Researcher: The target is a glyoxalase from Micrococcaceae: MPSGEPYESAPAETEFGLGLHHVQLALPLGGEDACREFYVGVLGLTEVQKPLVLAARGGLWVRADNLEIHLGVEEDFRPQKKAHPGILVANIDALSHRLEAHGHALEWDANFPGMRRFYVWDNNGNRLEFLSPQARN

The starting binder is an antibody Fv: VH: EVQLVESGGGLVQPGGSLRLSCAASGFTSSDYIDHWVRQAPGKGLEWVARILSSNGYKRYADSVKGRFTISADTSKNTAYLQMNSLRAEDTAVYYCSRDEWGATIYRDVWGQGTLVTVSS VL: DIQMTQSPSSLSASVGDRVTITCRASQDGNFTVAWYQQKPGKAPKLLIYSDDKLQSGVPSRFSGSRSGTDFTLTISSLQPEDFATYYCQQRGRIPATFGQGTKVEIK

The two are predicted to dock like this:
């Protein structure tokens, strides 16, 4: 690897063929509309129908591109302060402007070498991280 | 030059219906949100409804939920507000507005407003 | 619902005055505030969004700030074209409520 540059290597392959199917987040009882406002109404994800056997639990599933998020109702919900998904974004500047225009403040962070990233919170207080590789000269 | 033009306002009896149109021109982004905002005579602004261009997601103020429907026809670059079961308290100037954004742009554009009067 | 309480409801000021208008949100949360100017018979015009970001084409005498649930619009040196009604609006939560408005009049 070139001296002074960020470390890059191919991911390890396993005999199991691991891949990420979805991320599970939580919401409070009755928090589904607040989630829809953010994930569907701001991020532009599509709500998909849950299997009928699971629909009675409440919550919602949202999907776009290669991203799927399941939002499940949690008794005594409190948003996690540290745990959060990191989501790759092709056009992070456009996403940041969309979020700000819809009334969501961003927390930009420069501490990840080689990445541009910001944090944002959904309407129930779950933290999300959006990031994009920084262009090299 | 970007522009929004409302039409379809007028006088209507309680219980009646109107459809407002918001014709957009000069916009270049596919990433925007259309709003309806109303203002009763001598009163402040009240948000009514919005629709997100990318997925058609809609939201309504409680005062109009179940009676009003926001929609869009992207082939005509026009948003609509279908107003049913109209009441005297729906009397207002109705504005449409568009927030349009991208990597380098943000525009907040309003139409001129169209008056809706609900009276016996 | 988040209620936005504007104060004062009206004020009188002279050209050159510093004018401050406040909105208070009924609760803290994940939202920001926009500020609009409206003249009689005209549509509202966006001045400030995301609490403190100046809209393109708006004079730099307008500024916005936030402290907790208190949001402030400041006009540093009032001009003749600034006599109007001003509204705050919270964005990020539905309904996207407006404040009641503040009328700025000639003293």
């Amino acid at each position: 690897m070139p001296s002074g540059e960020p470390y890059e290597s191919a991911p390890a392959e396993t005999e199991f063929g691991l891949g990420l199917h979805h991320v599970q987040l939580a919401l409070p009882l009755g928090g589904e509309d607040a989630c829809r406002e953010f994930y569907v109404g701001v991020l532009g994800l599509t709500e998909v129908q849950k299997p009928l056997v699971l629909a009675a639990r409440g919550g919602l599933w949202v999907r776009a591109d290669n991203l799927e998020i399941h939002l499940g109702v949690e008794e005594d919900f409190r948003p996690q302060k540290k745990a959060h998904p990191g989501i790759l974004v092709a056009n992070i500047d456009a996403l940041s402007h969309r979020l700000e225009a819809h009334g969501h403040a961003l927390e930009w962070d420069a501490n990840f070498p080689g990445m541009r990233r910001f944090y944002v919170w959904d309407n129930n207080g779950n933290r999300l991280e959006f990031l994009s590789p920084q262009a090299r000269n | 030059e970007v522009q929004l033009v409302e039409s379809g306002g007028g006088l209507v009896q309680p219980g009646g219906s109107l459809r407002l149109s918001c014709a957009a021109s000069g916009f270049t982004s596919s990433d925007y949100i259309d709003h309806w905002v109303r203002q009763a005579p001598g009163k402040g602004l009240e948000w009514v409804a919005r629709i997100l261009s990318s997925n058609g997601y809609k939201r309504y103020a409680d005062s109009v939920k179940g009676r009003f429907t926001i929609s869009a026809d992207t082939s005509k670059n026009t948003a609509y507000l279908q107003m049913n079961s109209l009441r005297a308290e729906d009397t207002a100037v109705y504005y449409c507005s568009r927030d349009e954004w991208g990597a380098t742009i943000y525009r907040d554009v309003w139409g001129q407003g169209t008056l809706v009067t609900v009276s016996s | 619902d988040i209620q936005m309480t504007q104060s004062p409801s009206s004020l009188s000021a002279s050209v050159g005055d510093r004018v401050t208008i406040t909105c208070r949100a009924s609760q803290d949360g994940n939202f920001t505030v926009a500020w609009y100017q409206q003249k009689p018979g005209k549509a509202p015009k966006l001045l400030i969004y995301s609490d403190d970001k100046l809209q393109s084409g708006v004079p730099s005498r307008f500024s916005g700030s936030r402290s907790g649930t208190d949001f402030t619009l400041t006009i540093s040196s009032l001009q003749p074209e600034d006599f109007a009604t001003y509204y705050c609006q919270q964005r990020g939560r539905i309904p996207a409520t407006f404040g009641q408005g503040t009328k700025v009049e000639i003293k």

Where do they meet?

Modeller: On target helices around Glu37 and Arg98, the Gly103–Ala105 loop, and Trp121–Asn123. All structures and outcomes here are computed predictions, not measurements. Numbering is sequential along each chain; binder residues carry VH or VL, and the rest are the target's.

Researcher: The first trial is VL Gly92→Ala, where glycine's backbone hydrogen-bonds to His102 and Asn123. What does it do to affinity?

Modeller: It raises predicted affinity. Alanine keeps both bonds and rests against His104, so its methyl probably fills a small gap. VL Asn30 and VL Thr32 gain bonds to the target loop, while VH Asn55 loses Gly44 and Leu45. This becomes the template, the best design so far, on which mutations build.

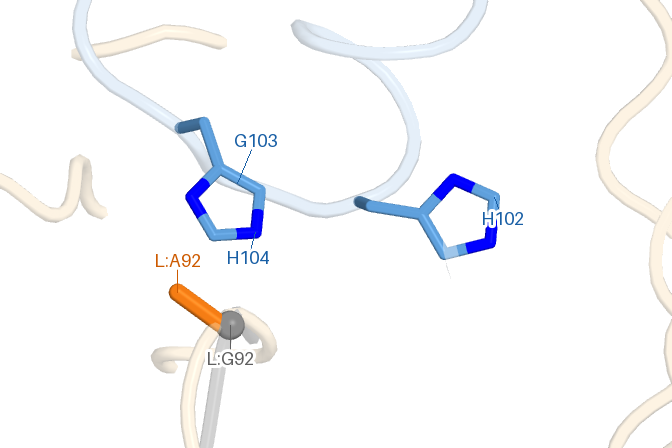
VL Gly92→Ala beside His102, Gly103 and His104, with the old residue gray, the new orange and the target blue. In every panel, a dashed line is a polar contact in that particular model; the discussion ignores those that don't recur across predictions.

Researcher: Take VH Tyr57→Phe, VH Asp99→Leu and VL Thr32→Pro. The tyrosine covers Arg36, Glu37, Val40 and Gly41, the aspartate has no steady contact, and the threonine bonds to Gly103 and touches Ala105. Is this an upgrade?

Modeller: No, a large predicted downgrade, with no reliable pose. Proline lacks threonine's hydroxyl and backbone NH, which could break the hold on Gly103, but any of the three may be responsible.

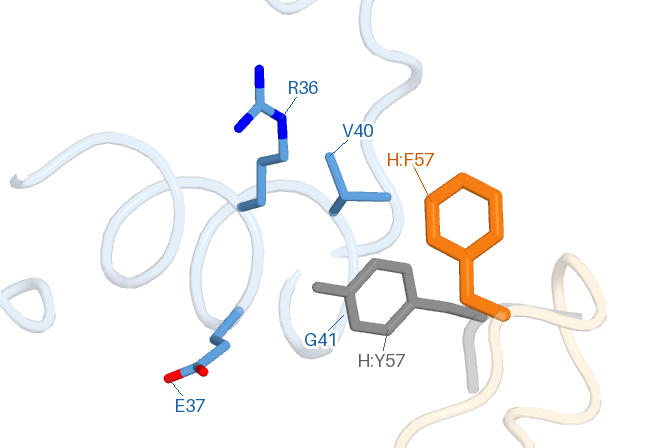
VH Tyr57→Phe, overlaid on the template's pose, near Arg36, Glu37, Val40 and Gly41.

Researcher: With VH Leu52→Asp and VH Tyr57→Arg, we replace a leucine touching Gly41 and that same tyrosine. Tell me whether binding is better or worse.

Modeller: Better, as modelled, and both enter the template. The aspartate forms a salt bridge with Arg98 and a hydrogen bond with His102, while the arginine pairs with Glu37 and touches Gly41. Arg98 also trades VH Asp31 for VH Ser54, and VH Arg50 reaches Glu37. Matching charges probably helps, though neither mutation is isolated.

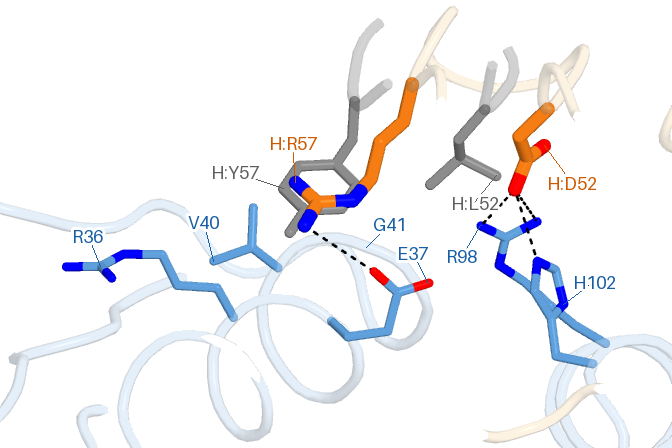
VH Leu52→Asp and VH Tyr57→Arg among target residues including Glu37, Gly41, Arg98 and His102.

Researcher: Next are VL Ala92→Leu and VL Arg93→Asn. The alanine bonds to His102 and touches Gly103 and His104; the arginine bonds to Asn123. Frankly, good or bad news?

Modeller: Bad news: predicted binding suffers. Leucine still touches the loop but loses the backbone bond to His102, and asparagine makes no steady contact. Leucine may be too bulky to let the backbones meet, though the two effects cannot be separated.

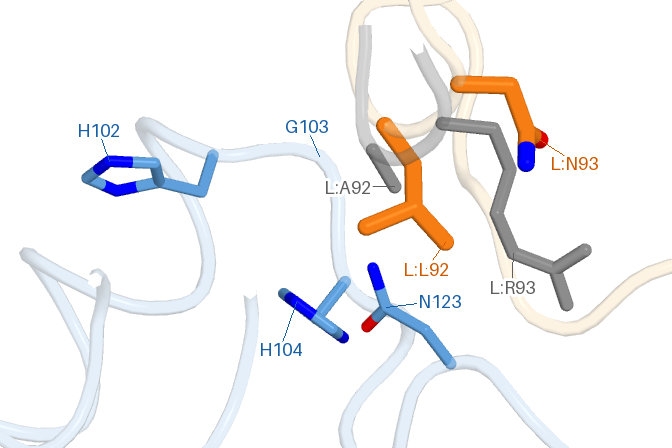
VL Ala92→Leu and VL Arg93→Asn with His102, Gly103, His104 and Asn123.

Researcher: Consider VH Arg57→Ser, VH Ala103→Arg and VL Lys53→Arg. The old residues respectively pair with Glu37, graze His97 and pair with Glu100. Would this be a stronger or weaker candidate?

Modeller: Far weaker, by prediction, and differently docked. The serine has no steady contact, VH Arg103 pairs with Asp65, and VL Arg53 lies against Trp108, near the like-charged Arg116. Losing both original salt bridges plausibly contributes.

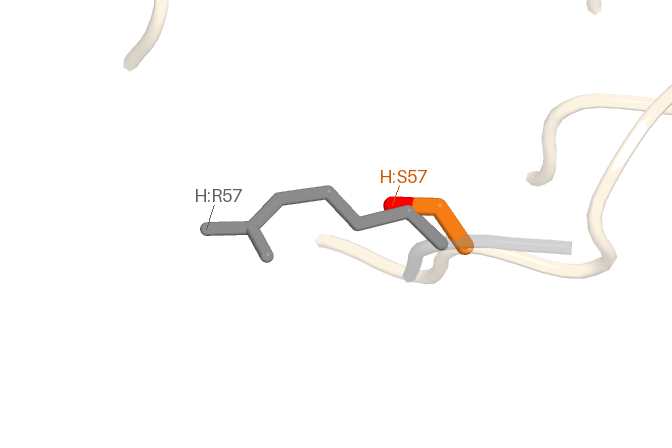
VH Arg57→Ser, with the template overlaid on the variant's pose and no target residue close enough to draw.

Researcher: Now VH Ile33→Leu, VL Asp52→Ser and VL Arg93→Ser. The isoleucine touches His102, the aspartate has no steady partner, and the arginine bonds to Asn123. What happens to affinity?

Modeller: Nothing meaningful; computed affinity holds steady and the template stays. Leucine keeps the His102 contact, VL Ser52 remains unengaged, and VL Ser93 only brushes Asn123, suggesting the arginine's bond matters little.

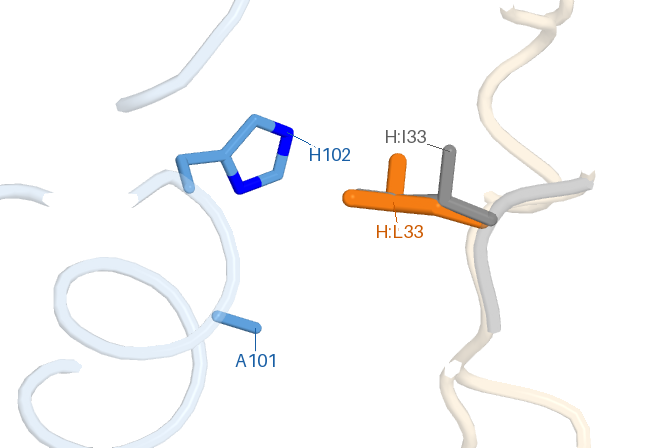
VH Ile33→Leu beside Ala101 and His102.

Researcher: In VH Ile33→Pro, VH Arg50→Gln and VL Ser50→Gly, the old residues respectively touch His102, pair with Glu37 and skim Glu100. Is that an upgrade?

Modeller: No, a steep predicted downgrade, without a dependable pose. Proline might distort its loop, and glutamine removes a charge facing Glu37, but the cause is unresolved.

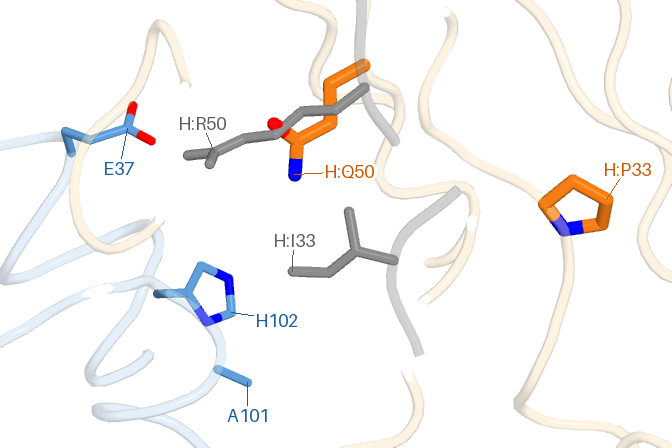
VH Arg50→Gln and VH Ile33→Pro, overlaid on the template's pose, near Glu37, Ala101 and His102.

Researcher: This trial combines VH Arg57→Tyr, VH Arg59→Thr and VH Tyr106→His. Both arginines pair with Glu37, and the outgoing tyrosine touches Ala101. Tell me whether it binds better or worse than the template.

Modeller: Better, in the prediction, and all three carry forward. The restored VH Tyr57 covers Glu37, Val40 and Gly41, and VH Asn55 regains its bond to Val40. The threonine only grazes Glu37, the histidine has no steady contact, and VH Arg50 loses its salt bridge too. Aromatic packing may suit this helix better than clustered positive charges, but no single mutation can take the credit.

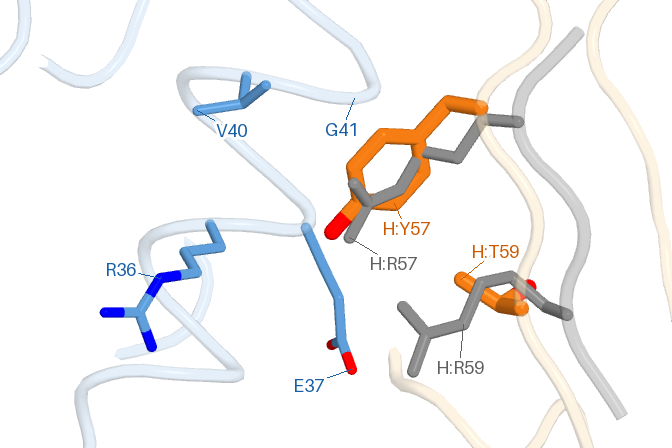
VH Arg57→Tyr and VH Arg59→Thr with Arg36, Glu37, Val40 and Gly41.

Researcher: VH Asn55→Asp changes a side chain bonded to the backbones of Val40 and Gly41. Plainly, is that good or bad news?

Modeller: Bad news: predicted binding falls sharply, and no trustworthy pose emerges. Asparagine's amide can donate hydrogen bonds to backbone carbonyls. Aspartate cannot, and its negative charge probably repels those oxygens.

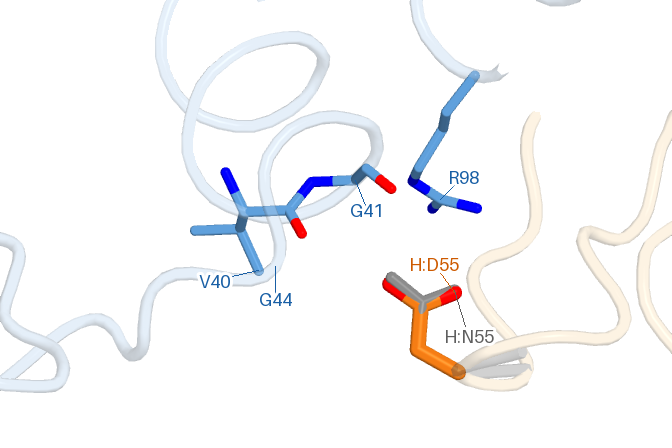
VH Asn55→Asp, overlaid on the template's pose, near Val40, Gly41, Gly44 and Arg98.

Researcher: VH Asn55→Gln alters that same residue, alongside VL Asn30→Gln and VL Ile94→Leu. VL Asn30 bonds to Ala105 through its backbone and touches Trp121; the isoleucine touches Glu37. A stronger or weaker candidate?

Modeller: Weaker, it seems from the prediction. Both VL replacements keep their contacts, while VH Gln55 bonds to Gly44 instead of Val40 and Gly41. Its extra length may misplace the amide, although the other mutations could contribute.

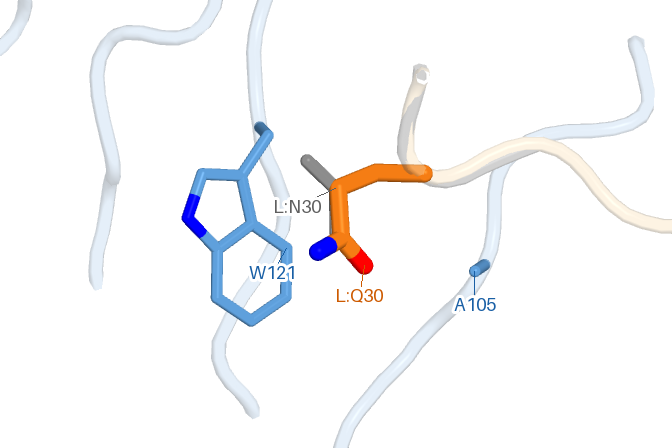
VL Asn30→Gln beside Ala105 and Trp121.

Researcher: VL Arg93→Ala trims a side chain that lies against Asn123 and bonds to it. What does that do to affinity?

Modeller: Predicted affinity stays about level, so the template stands. Those contacts disappear, as does VL Ala92's bond to Asn123. Perhaps water satisfies Asn123 about equally well.

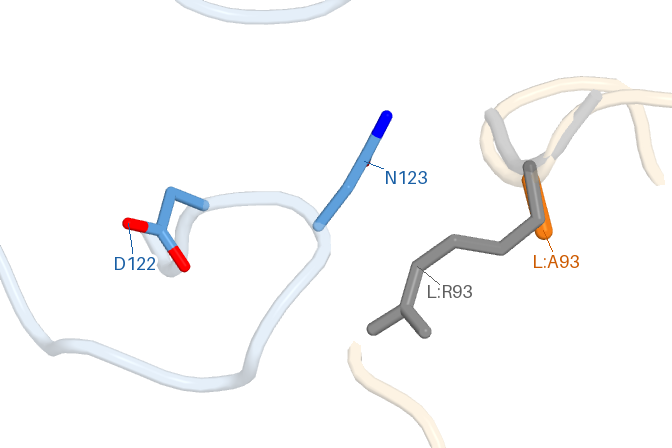
VL Arg93→Ala near Asp122 and Asn123.

Researcher: Take VH Trp101→Phe, VH Gly102→Glu and VL Ala92→Gly. The tryptophan covers His97, Arg98 and Ala101, the glycine grazes His97, and the alanine meets His102–His104 and Asn123. An upgrade?

Modeller: No, a predicted downgrade. The VH replacements keep similar contacts. VL Gly92 holds His102 but loses the alanine's other partners, and VL Asn30 shifts its bonding from Ala105 to His104. That fits the methyl's earlier benefit, without clearing the VH mutations.

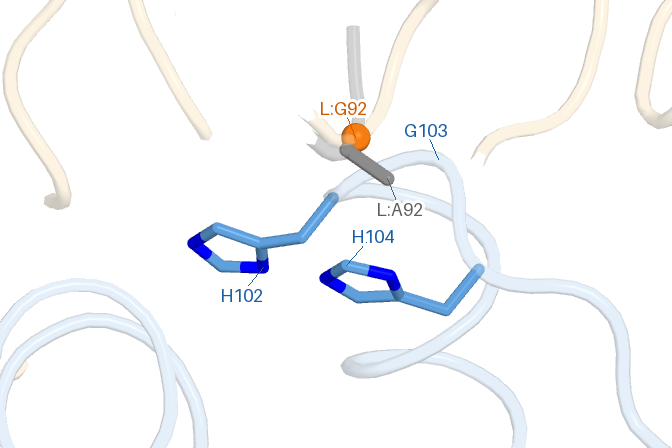
VL Ala92→Gly beside His102, Gly103 and His104.

Researcher: VH Ser54→Gln replaces a serine hydrogen-bonded to Arg98. Tell me whether binding ends up better or worse.

Modeller: Neither; modelled binding looks about equal, and serine stays. Glutamine leans on Arg98 instead, and VL Arg91 gains a bond to Ala101, possibly offsetting the lost one.

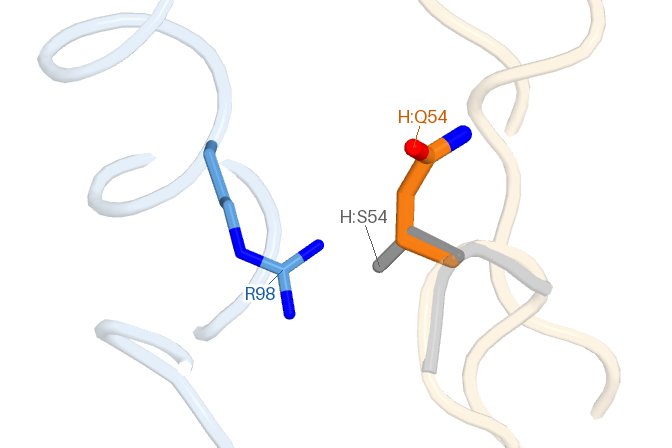
VH Ser54→Gln beside Arg98.

Researcher: In VH Ile33→Met and VL Asn30→Phe, the isoleucine touches His102 and the asparagine meets Ala105 and Trp121. Honestly, good or bad news?

Modeller: Neutral news for predicted binding, so neither is kept. Methionine touches Ala101 as well as His102, with no evident benefit. Phenylalanine retains both contacts, probably because the Ala105 bond needs only backbone.

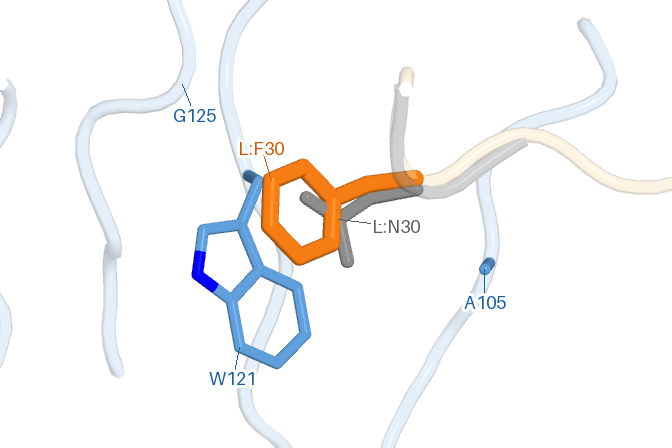
VL Asn30→Phe with Ala105, Trp121 and Gly125.

Researcher: Which design is best overall?

Modeller: The one carrying VH Leu52→Asp, VH Arg59→Thr, VH Tyr106→His and VL Gly92→Ala, which has a confidently modelled interface and far better predicted binding than the start: VH: EVQLVESGGGLVQPGGSLRLSCAASGFTSSDYIDHWVRQAPGKGLEWVARIDSSNGYKTYADSVKGRFTISADTSKNTAYLQMNSLRAEDTAVYYCSRDEWGATIHRDVWGQGTLVTVSS VL: DIQMTQSPSSLSASVGDRVTITCRASQDGNFTVAWYQQKPGKAPKLLIYSDDKLQSGVPSRFSGSRSGTDFTLTISSLQPEDFATYYCQQRARIPATFGQGTKVEIK

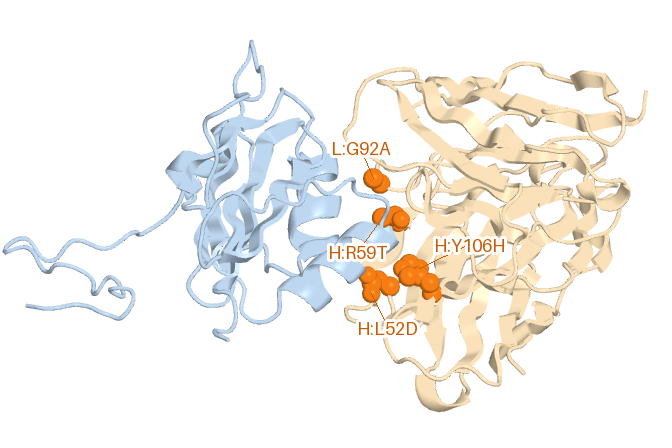
The final complex, with the target pale blue, the binder pale orange and side chains that differ from the start as orange spheres.

Researcher: What does this target want from a binder?

Modeller: The clearest predicted preferences are alanine at VL 92, fitting against Gly103 and His104, and asparagine at VH 55, donating to the Val40 and Gly41 backbones. From combined mutations, the predictions also favor VH Asp52 facing Arg98 and His102, and VH Tyr57 across the Glu37 helix. The best design retains VH Trp101 on the other helix, VL Thr32 bonded to Gly103 and VL Lys53 opposite Glu100. VL 30, VL 93 and VH 54 look more forgiving, and VH 33 accepts leucine or methionine.

The predictions argue against a negative charge at VH 55 and, less directly, against a longer amide there, glycine or leucine at VL 92, and proline at VH 33 or VL 32.